Side-chain variants of a minibinder against a bacterial ester cyclase

This site on a bacterial ester cyclase poses the problem of covering a largely nonpolar surface assembled from helices, strands and loops. Aromatic and aliphatic side chains dominate, so a binder must match their shape without burying polar groups that have no partner. The binder examined here is a helical minibinder of 69 residues, and each variant is made from the running best and compared with it. All structures and changes in binding are computational predictions, not experimental observations.

Target sequence: MSTTQQQNKEIIARFNKEFIEGGNEALFWETVSPEFINRSAAPGQDGPDGAFQWFTQVLKMAFPDLTVTIHDQIAEGDKTVTRKSYEATHMAPFLGVPATGRRVSFGVIDIIRIVDGKYVEHWASPEMFDLYRQITA

Starting binder sequence: HPTVEEAKEYLIEAAKIAEKGELKDPELRRLAERLANKVLSYLYVNPGVEELIKVIEKNQKYILKVINN

A model of the two together, with the target as the first chain:
């Protein structure tokens, strides 16, 4: 594994801990390239502003106490696969379901391409059946 | 990735398979599961699509049939 690949894994781990979990918004803008594209998002929502809004206004609003556990990271070339899970309390509407106050746990696998230490592309595969089941139980 | 209209069609198709009792057919079950997963995953990253939220709300019973087996 190259030095760059190890650094990319560390960048992703820091982003998950300090931004996604910890709310350090400045780190988002330091980490995400202006050229960034979320390939899982619709056009118009797939750039840096769309991602920032989604994390800060959707994910953290629905799950304000969200914690992240990284289980695996695998790098090939400039892409890093991360297998992680979120644990949280469901506190606002999400997936069309009003707040339930329930504890939830669900997995996410994502692929992030990093160039020159910046996020440039992202793909995600969240375990939506598990999440939907928990908030509709 | 689908348009909003395509995502609505995917959910309606998955709901029809569940409604007709066709989840017993393994190929139709896999199709319904893939369609439901596509829609929920789409809404996860695109949460402001109110039309899709309404379709999901109307079909929650059938979505749960697809995912709870």
């Amino acid at each position: 594994m190259s030095t760059t690949q190890q650094q990319n894994k560390e960048i992703i781990a820091r982003f998950n801990k300090e931004f996604i979990e910890g709310g350090n918004e400045a780190l988002f803008w330091e980490t995400v390239s202006p050229e960034f594209i979320n390939r899982s998002a619709a056009p118009g929502q797939d750039g840096p502003d769309g991602a920032f809004q989604w994390f800060t206004q959707v994910l953290k609003m629905a799950f304000p106490d969200l914690t992240v556990t990284i289980h695996d990271q695998i790098a090939e070339g400039d892409k890093t696969v991360t297998r992680k899970s979120y644990e949280a309390t469901h506190m606002a509407p999400f997936l069309g379901v009003p707040a339930t106050g329930r504890r939830v746990s669900f997995g996410v696998i994502d692929i992030i391409r990093i160039v020159d230490g910046k996020y440039v592309e992202h793909w995600a595969s969240p375990e939506m059946f598990d999440l939907y089941r928990q908030i509709t139980a | 990735h689908p348009t909003v209209e395509e995502a609505k069609e995917y959910l309606i198709e998955a709901a029809k398979i569940a409604e007709k009792g066709e989840l017993k057919d393994p190929e139709l079950r896999r199709l319904a599961e893939r369609l439901a997963n596509k829609v929920l995953s789409y809404l996860y990253v695109n949460p402001g699509v109110e039309e899709l939220i309404k379709v999901i709300e109307k079909n929650q019973k059938y979505i749960l049939k697809v995912i709870n087996n």

In the starting complex, binder helix 2 lays E33, A36, N37 and L40 against target F129, and sets Y44 among target W54, F94, F106, P126 and M128. Binder helix 3 runs along target Y132, R133 and T136.

(1) N37Q+S41K is predicted to impair binding severely. In the starting design, binder N37 rests on target F129, and binder S41 only grazes target M128. The variant cannot be placed on the target with confidence, so its contacts offer no explanation. A lysine charge beside nonpolar surface may be costly, but the effects of the two mutations cannot be separated.

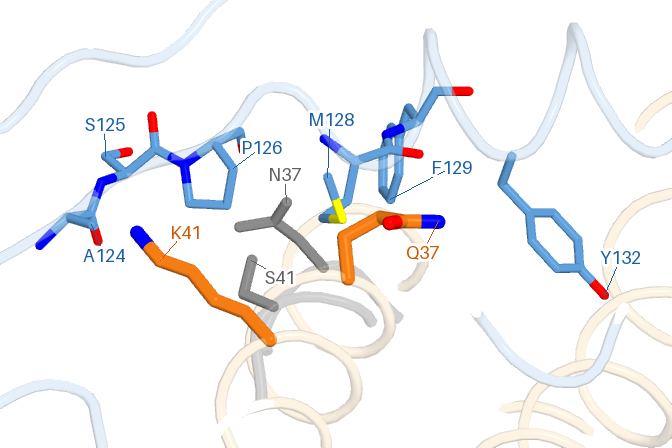
N37Q+S41K laid onto the earlier pose near target P126, M128 and F129, with old side chains in gray, new ones in orange and target residues in blue. Here and below, any dashes link polar atoms that lie close in one sampled model; the text counts only contacts that most of the models share.

(2) I56L is far superior by the score and becomes the running best. Both isomers pack against target Y132 from helix 3. Elsewhere, binder Y44 gains contact with target L131 and binder E57 with target G96, while binder H1 and L43 lose target P43 and L95, respectively. Leucine branches farther from the backbone and generally suits a helix better than isoleucine, which may let helix 3 settle more comfortably on the tyrosine.

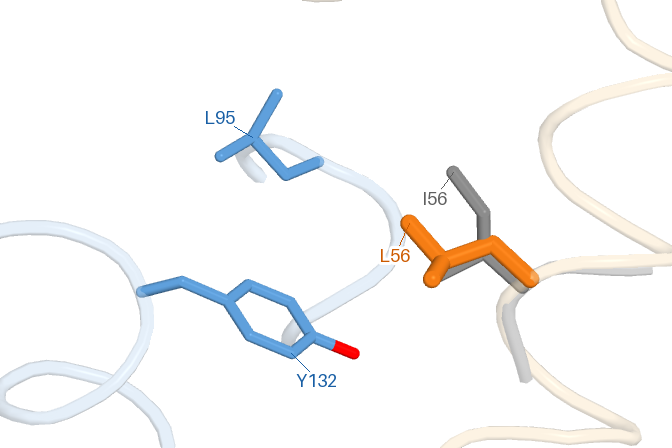
I56L with target L95 and Y132.

(3) E33K+Q60R is predicted to improve binding, and both mutations are carried forward. On helix 2, the lysine lies against target F129 as the glutamate does. On helix 3, the arginine keeps the packing on target Y132, gives up the glutamine's hydrogen bond to it and reaches target T136. Long cationic side chains can pair well with aromatic rings, although this variant alone does not show which mutation matters.

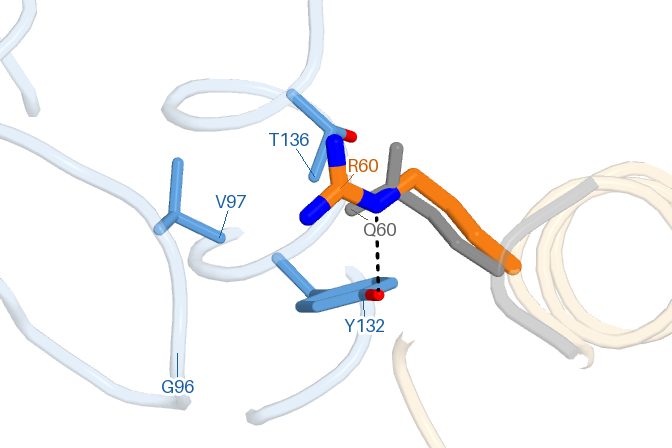
Q60R with target V97, Y132 and T136.

(4) L43R+N46W is inferior by the score and is not retained. Binder L43 only brushes target L95, whereas R43 packs on target A41 and W54 and makes backbone-to-backbone hydrogen bonds with target S40 and A42. In the following binder loop, W46 trades the asparagine's hydrogen bond to the target A42 backbone for glancing contacts. The binder shifts, separating its L40 from target M128 and Y132 and breaking the backbone hydrogen bond between its Y44 and target W54. The new contacts apparently do not repay these losses.

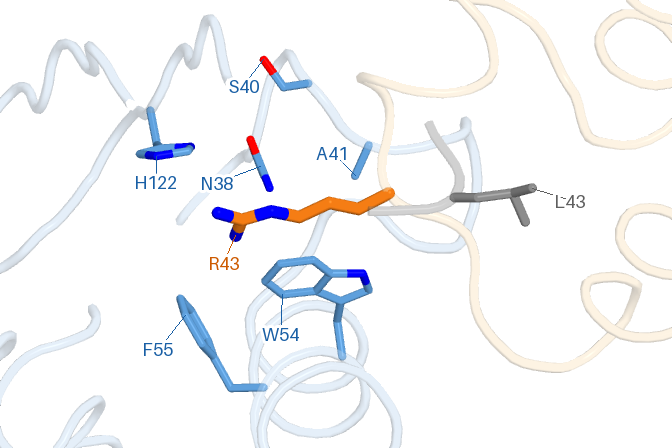
L43R near target S40, A41 and W54, with the old binder laid onto the new pose.

(5) R60Q leaves predicted binding about the same, and the running best keeps R60. The restored glutamine packs on target Y132 and T136, like the arginine, and hydrogen-bonds to the tyrosine. Binder H1 loses a hydrogen bond to the target R39 backbone. Because this reversal makes little difference, the gain in variant 3 probably owes more to E33K, although the unchanged contact at that position does not reveal why.

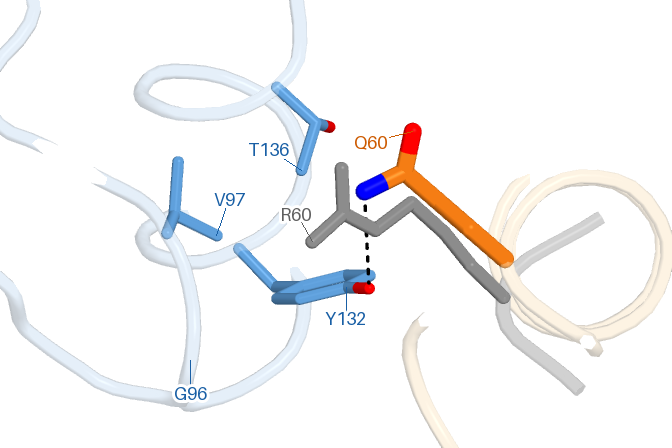
R60Q with target G96, V97, Y132 and T136.

(6) S41F is superior by the score and joins the running best. The small serine on helix 2 scarcely reaches target P126 and M128, while phenylalanine packs against both and against target S40. Binder H1 also gains contact with target A41 and A42. Proline and methionine are good partners for an aromatic ring, so the mutation probably helps by covering nonpolar surface that serine leaves open.

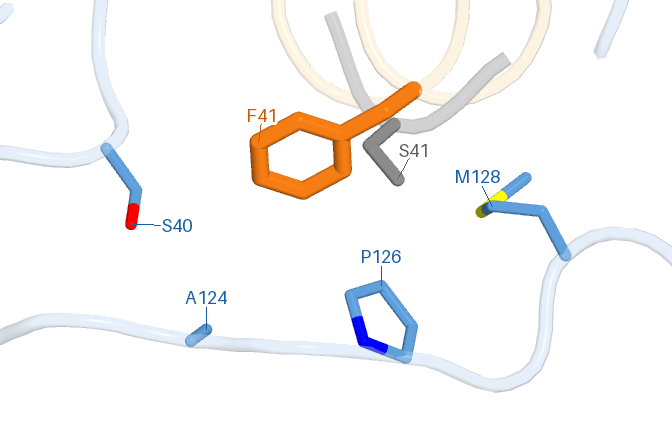
S41F with target S40, P126 and M128.

(7) L64D is predicted to impair binding, so leucine stays. On helix 3, packing against target Y132 gives way to a hydrogen bond with it. Among other changes, binder L56 loses target Y132, binder Y44 loses target L131, and binder K33 comes near the like charge of target R133. The hydrogen bond probably cannot offset the lost packing and the cost of partly desolvating a carboxylate.

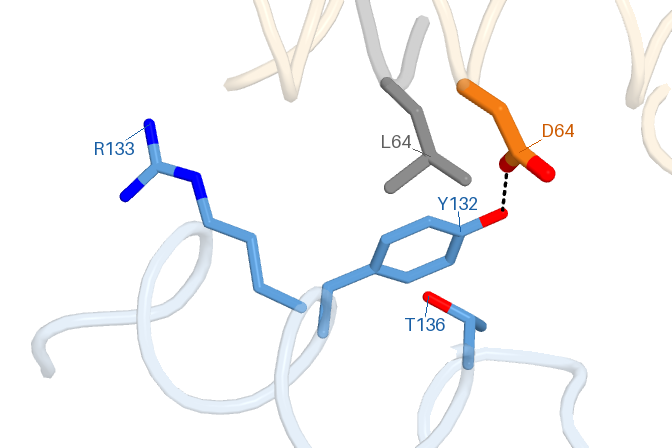
L64D with target Y132, R133 and T136.

(8) R60Q, now in the presence of binder F41, is about equal by the score, and R60 is again kept. Either side chain hydrogen-bonds to target Y132 and packs on target Y132 and T136. The position thus appears to be served by a long polar side chain, with no need for a positive charge.

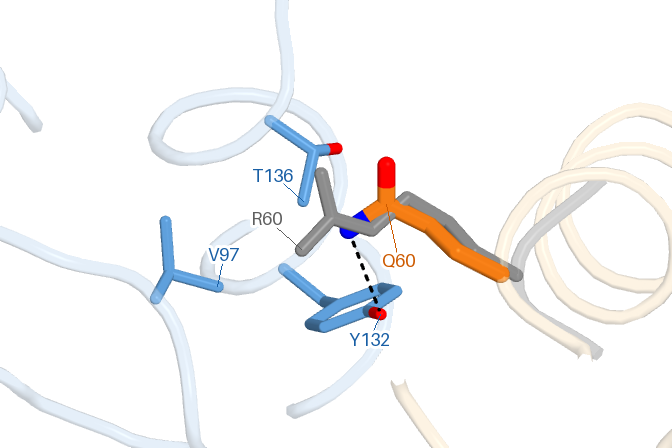
R60Q with target V97, Y132 and T136.

(9) N37W+L56F is predicted to impair binding and is set aside. Where binder N37 touches only target F129, the tryptophan also covers target P126 and M128 and hydrogen-bonds to the proline's backbone. Binder F56 meets target Y132 as leucine does, and binder R60 loses target T136. The added contacts do not account for the outcome; either large ring could strain the fit, but neither is tested alone.

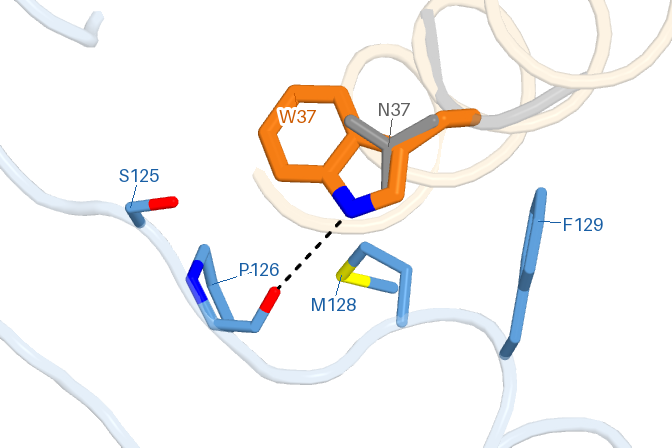
N37W with target P126, M128 and F129.

(10) Y44L+P47I is far inferior by the score and is discarded. In the running best, binder Y44 nestles among target W54, F94, F106, P126, M128 and L131, and binder P47 rests on target V58. No reliable arrangement is obtained for the variant. Leucine may be too small for the tyrosine's pocket, or losing proline may loosen the loop between helices 2 and 3.

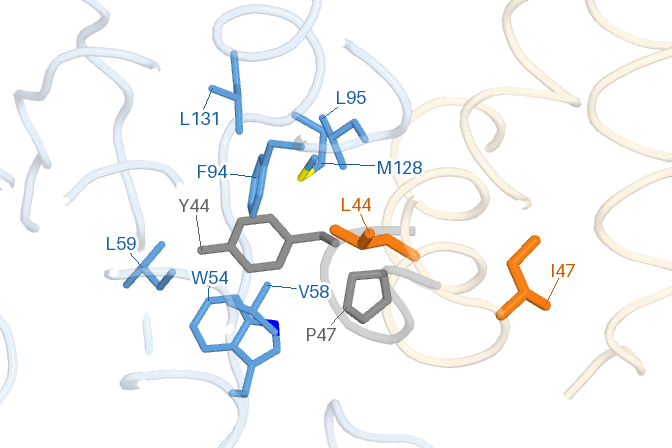
Y44L+P47I laid onto the earlier pose near target W54, V58, F94 and M128.

(11) With L40M+F41W, the design is inferior by the score, and neither mutation is kept. Binder M40 retains the leucine's contacts with target M128, F129 and Y132 and adds target L95, while binder W41 has the same partners as the phenylalanine. However, binder K33 loses target F129, and binder Y44 exchanges target F106 and L131 for L95. The altered bulk on helix 2 may nudge that tyrosine from its seat.

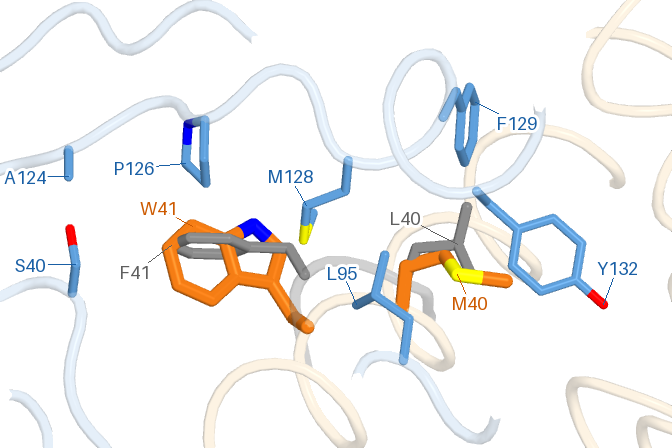
L40M+F41W with target S40, L95, P126, M128, F129 and Y132.

(12) L40W is predicted to impair binding greatly, and leucine is retained. The tryptophan still touches target M128 and F129 but no longer target Y132. Along the same helix, binder K33 loses target F129, and binder F41 loses target M128 while gaining target S125. The indole seems too large for this central position and probably displaces its neighbors.

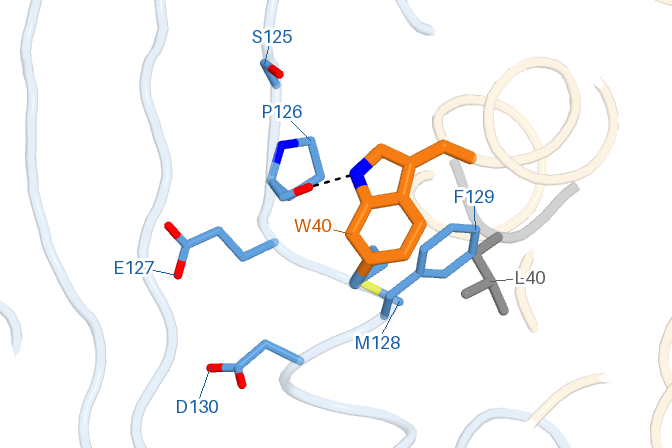
L40W near target P126, M128 and F129, with the old binder laid onto the new pose.

(13) R60P is far inferior by the score and is dropped. The arginine's hydrogen bond to target Y132 and its packing on target Y132 and T136 dwindle to a marginal contact with the tyrosine. Binder I53 and L56 also lose target G96 and Y132, respectively. Proline lacks the amide hydrogen that a helix uses, so distortion of helix 3 likely compounds the loss of the side chain.

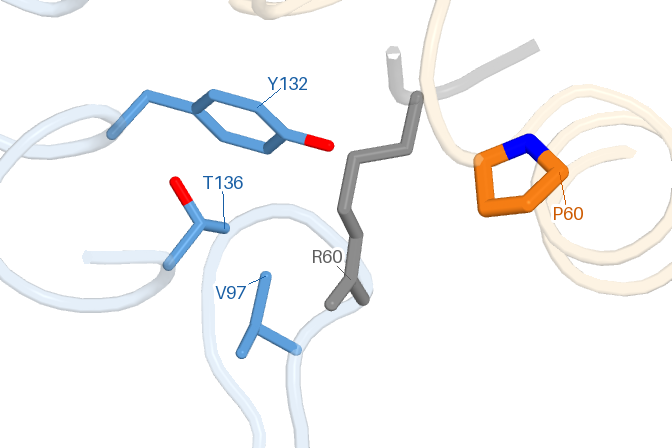
R60P with target V97, Y132 and T136.

(14) E57Q+I67V makes no appreciable difference to predicted binding, and the running best stands. Binder E57 lies at the limit of contact with target G96, whereas Q57 hydrogen-bonds to its backbone. Binder V67 keeps target F129 but exchanges target Y132 for packing and a backbone hydrogen bond with target R133. These changes on helix 3 may each be minor, or they may cancel.

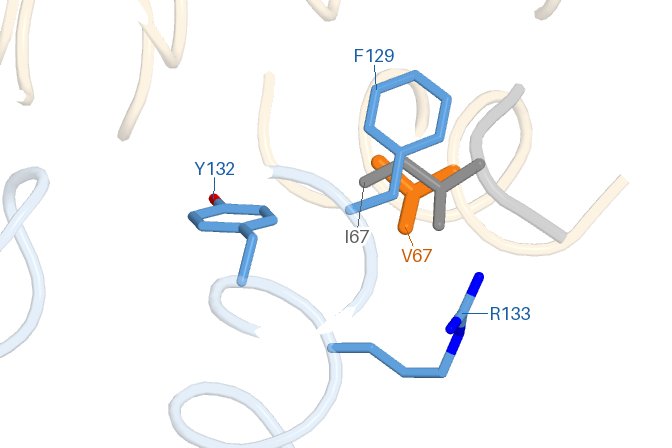
I67V with target F129, Y132 and R133.

(15) L64V is level with the running best by the score and is not adopted. Leucine packs on target Y132, while the shorter valine only skims target Y132 and T136. Binder I63 and I67 gain contact with target Y132 and R133, respectively, which may compensate. Taken with variant 7, this suggests that the aspartate's charge matters more than the loss of leucine's packing.

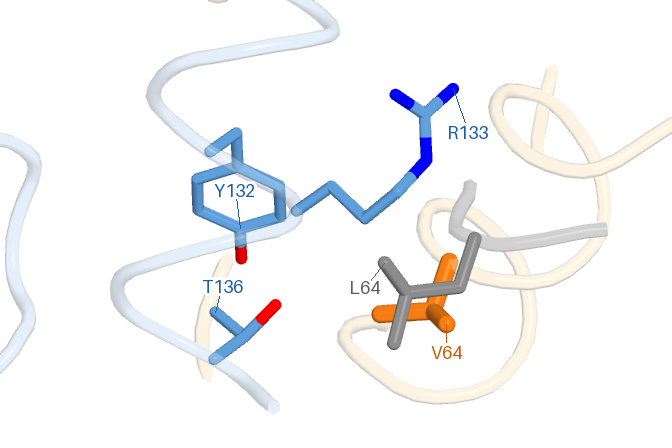
L64V with target Y132, R133 and T136.

(16) Y44W is predicted to leave binding essentially unchanged, so tyrosine remains. Tryptophan preserves the backbone hydrogen bond with target W54 and the packing on target W54, F94, F106, P126, M128 and L131. The pocket appears to accept either large aromatic side chain and to have no particular need for the tyrosine hydroxyl.

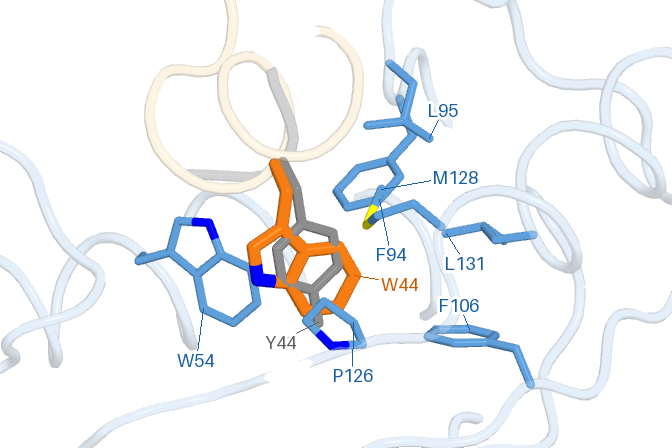
Y44W with target W54, F94, F106, P126, M128 and L131.

(17) E57D is neutral by the score and is not carried forward. Glutamate and aspartate alike make only faint contact with target G96. Shortening this helix 3 side chain while keeping its charge presumably changes little because it lies at the rim of the interface.

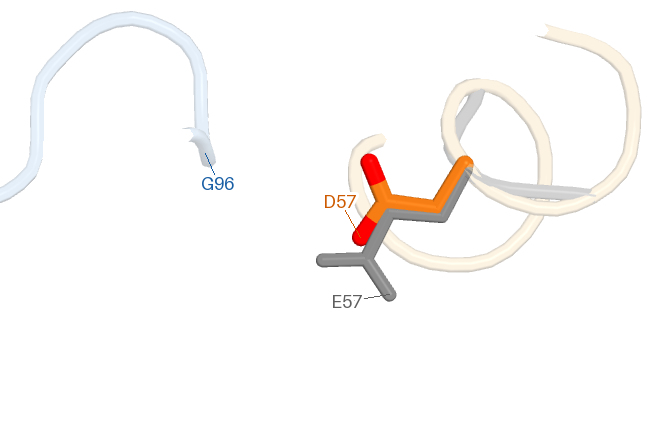
E57D with target G96.

(18) For H1Q+Y44W, predicted binding is about the same, and neither mutation is taken up. Binder H1 hydrogen-bonds to the target A41 backbone and packs on target A41, A42 and P43, whereas glutamine merely brushes that loop. Binder W44 again reproduces the tyrosine's contacts. Since Y44W alone is neutral, the contacts of the binder's N-terminal residue seem to contribute little.

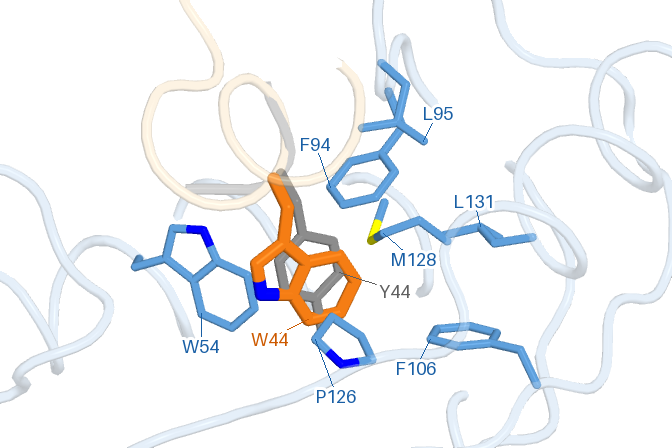
Y44W with target W54, F94, L95, F106 and M128.

(19) L56Y is predicted to impair binding sharply, and leucine is kept. The new tyrosine maintains the packing on target Y132 and adds a hydrogen bond to it, but the contacts of helix 2 suffer. Binder F41 loses target M128, binder Y44 trades target F106 and L131 for L95, and binder K33 approaches the positive charge of target R133. An aromatic ring here may wedge the binder out of position, an inference consistent with variant 9, which includes L56F.

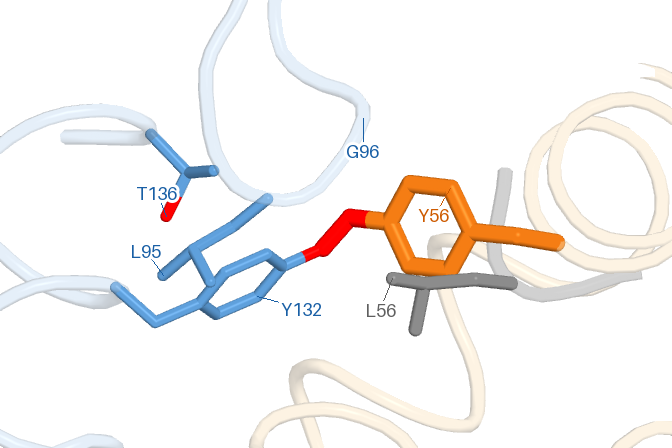
L56Y with target L95, G96, Y132 and T136.

The best design overall is variant 6, which carries E33K+S41F+I56L+Q60R relative to the start. It is far superior to the starting design by the score, and its interface is modelled with confidence.

Final binder sequence: HPTVEEAKEYLIEAAKIAEKGELKDPELRRLAKRLANKVLFYLYVNPGVEELIKVLEKNRKYILKVINN

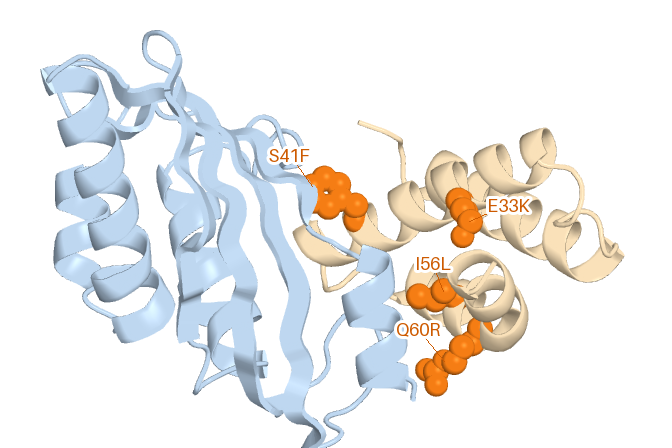
The whole final complex, with the target in pale blue, the binder in pale orange and the side chains that differ from the start as orange spheres.

The predictions favor a binder that covers this target with closely sized nonpolar side chains. On binder helix 2, they favor leucine at position 40 against target M128, F129 and Y132, phenylalanine at 41 over target P126 and M128, and tyrosine or tryptophan at 44 in the pocket lined by target W54, F94 and F106. Lysine at binder position 33, beside target F129, is probably preferable to glutamate. On binder helix 3, the contact with target Y132 is best served by leucine at 56, arginine or glutamine at 60, and leucine or valine at 64. Binder positions 1, 57 and 67 tolerate the mutations tested.

In the binder, the predictions disfavor tryptophan at 40, isoleucine or tyrosine at 56, proline at 60 and aspartate at 64. The unfavorable mutations at 37, 41, 43, 44, 46 and 47 occur only in pairs and cannot be judged individually. Across the series, an added hydrogen bond or a larger ring is not expected to help when it comes at the expense of the central packing.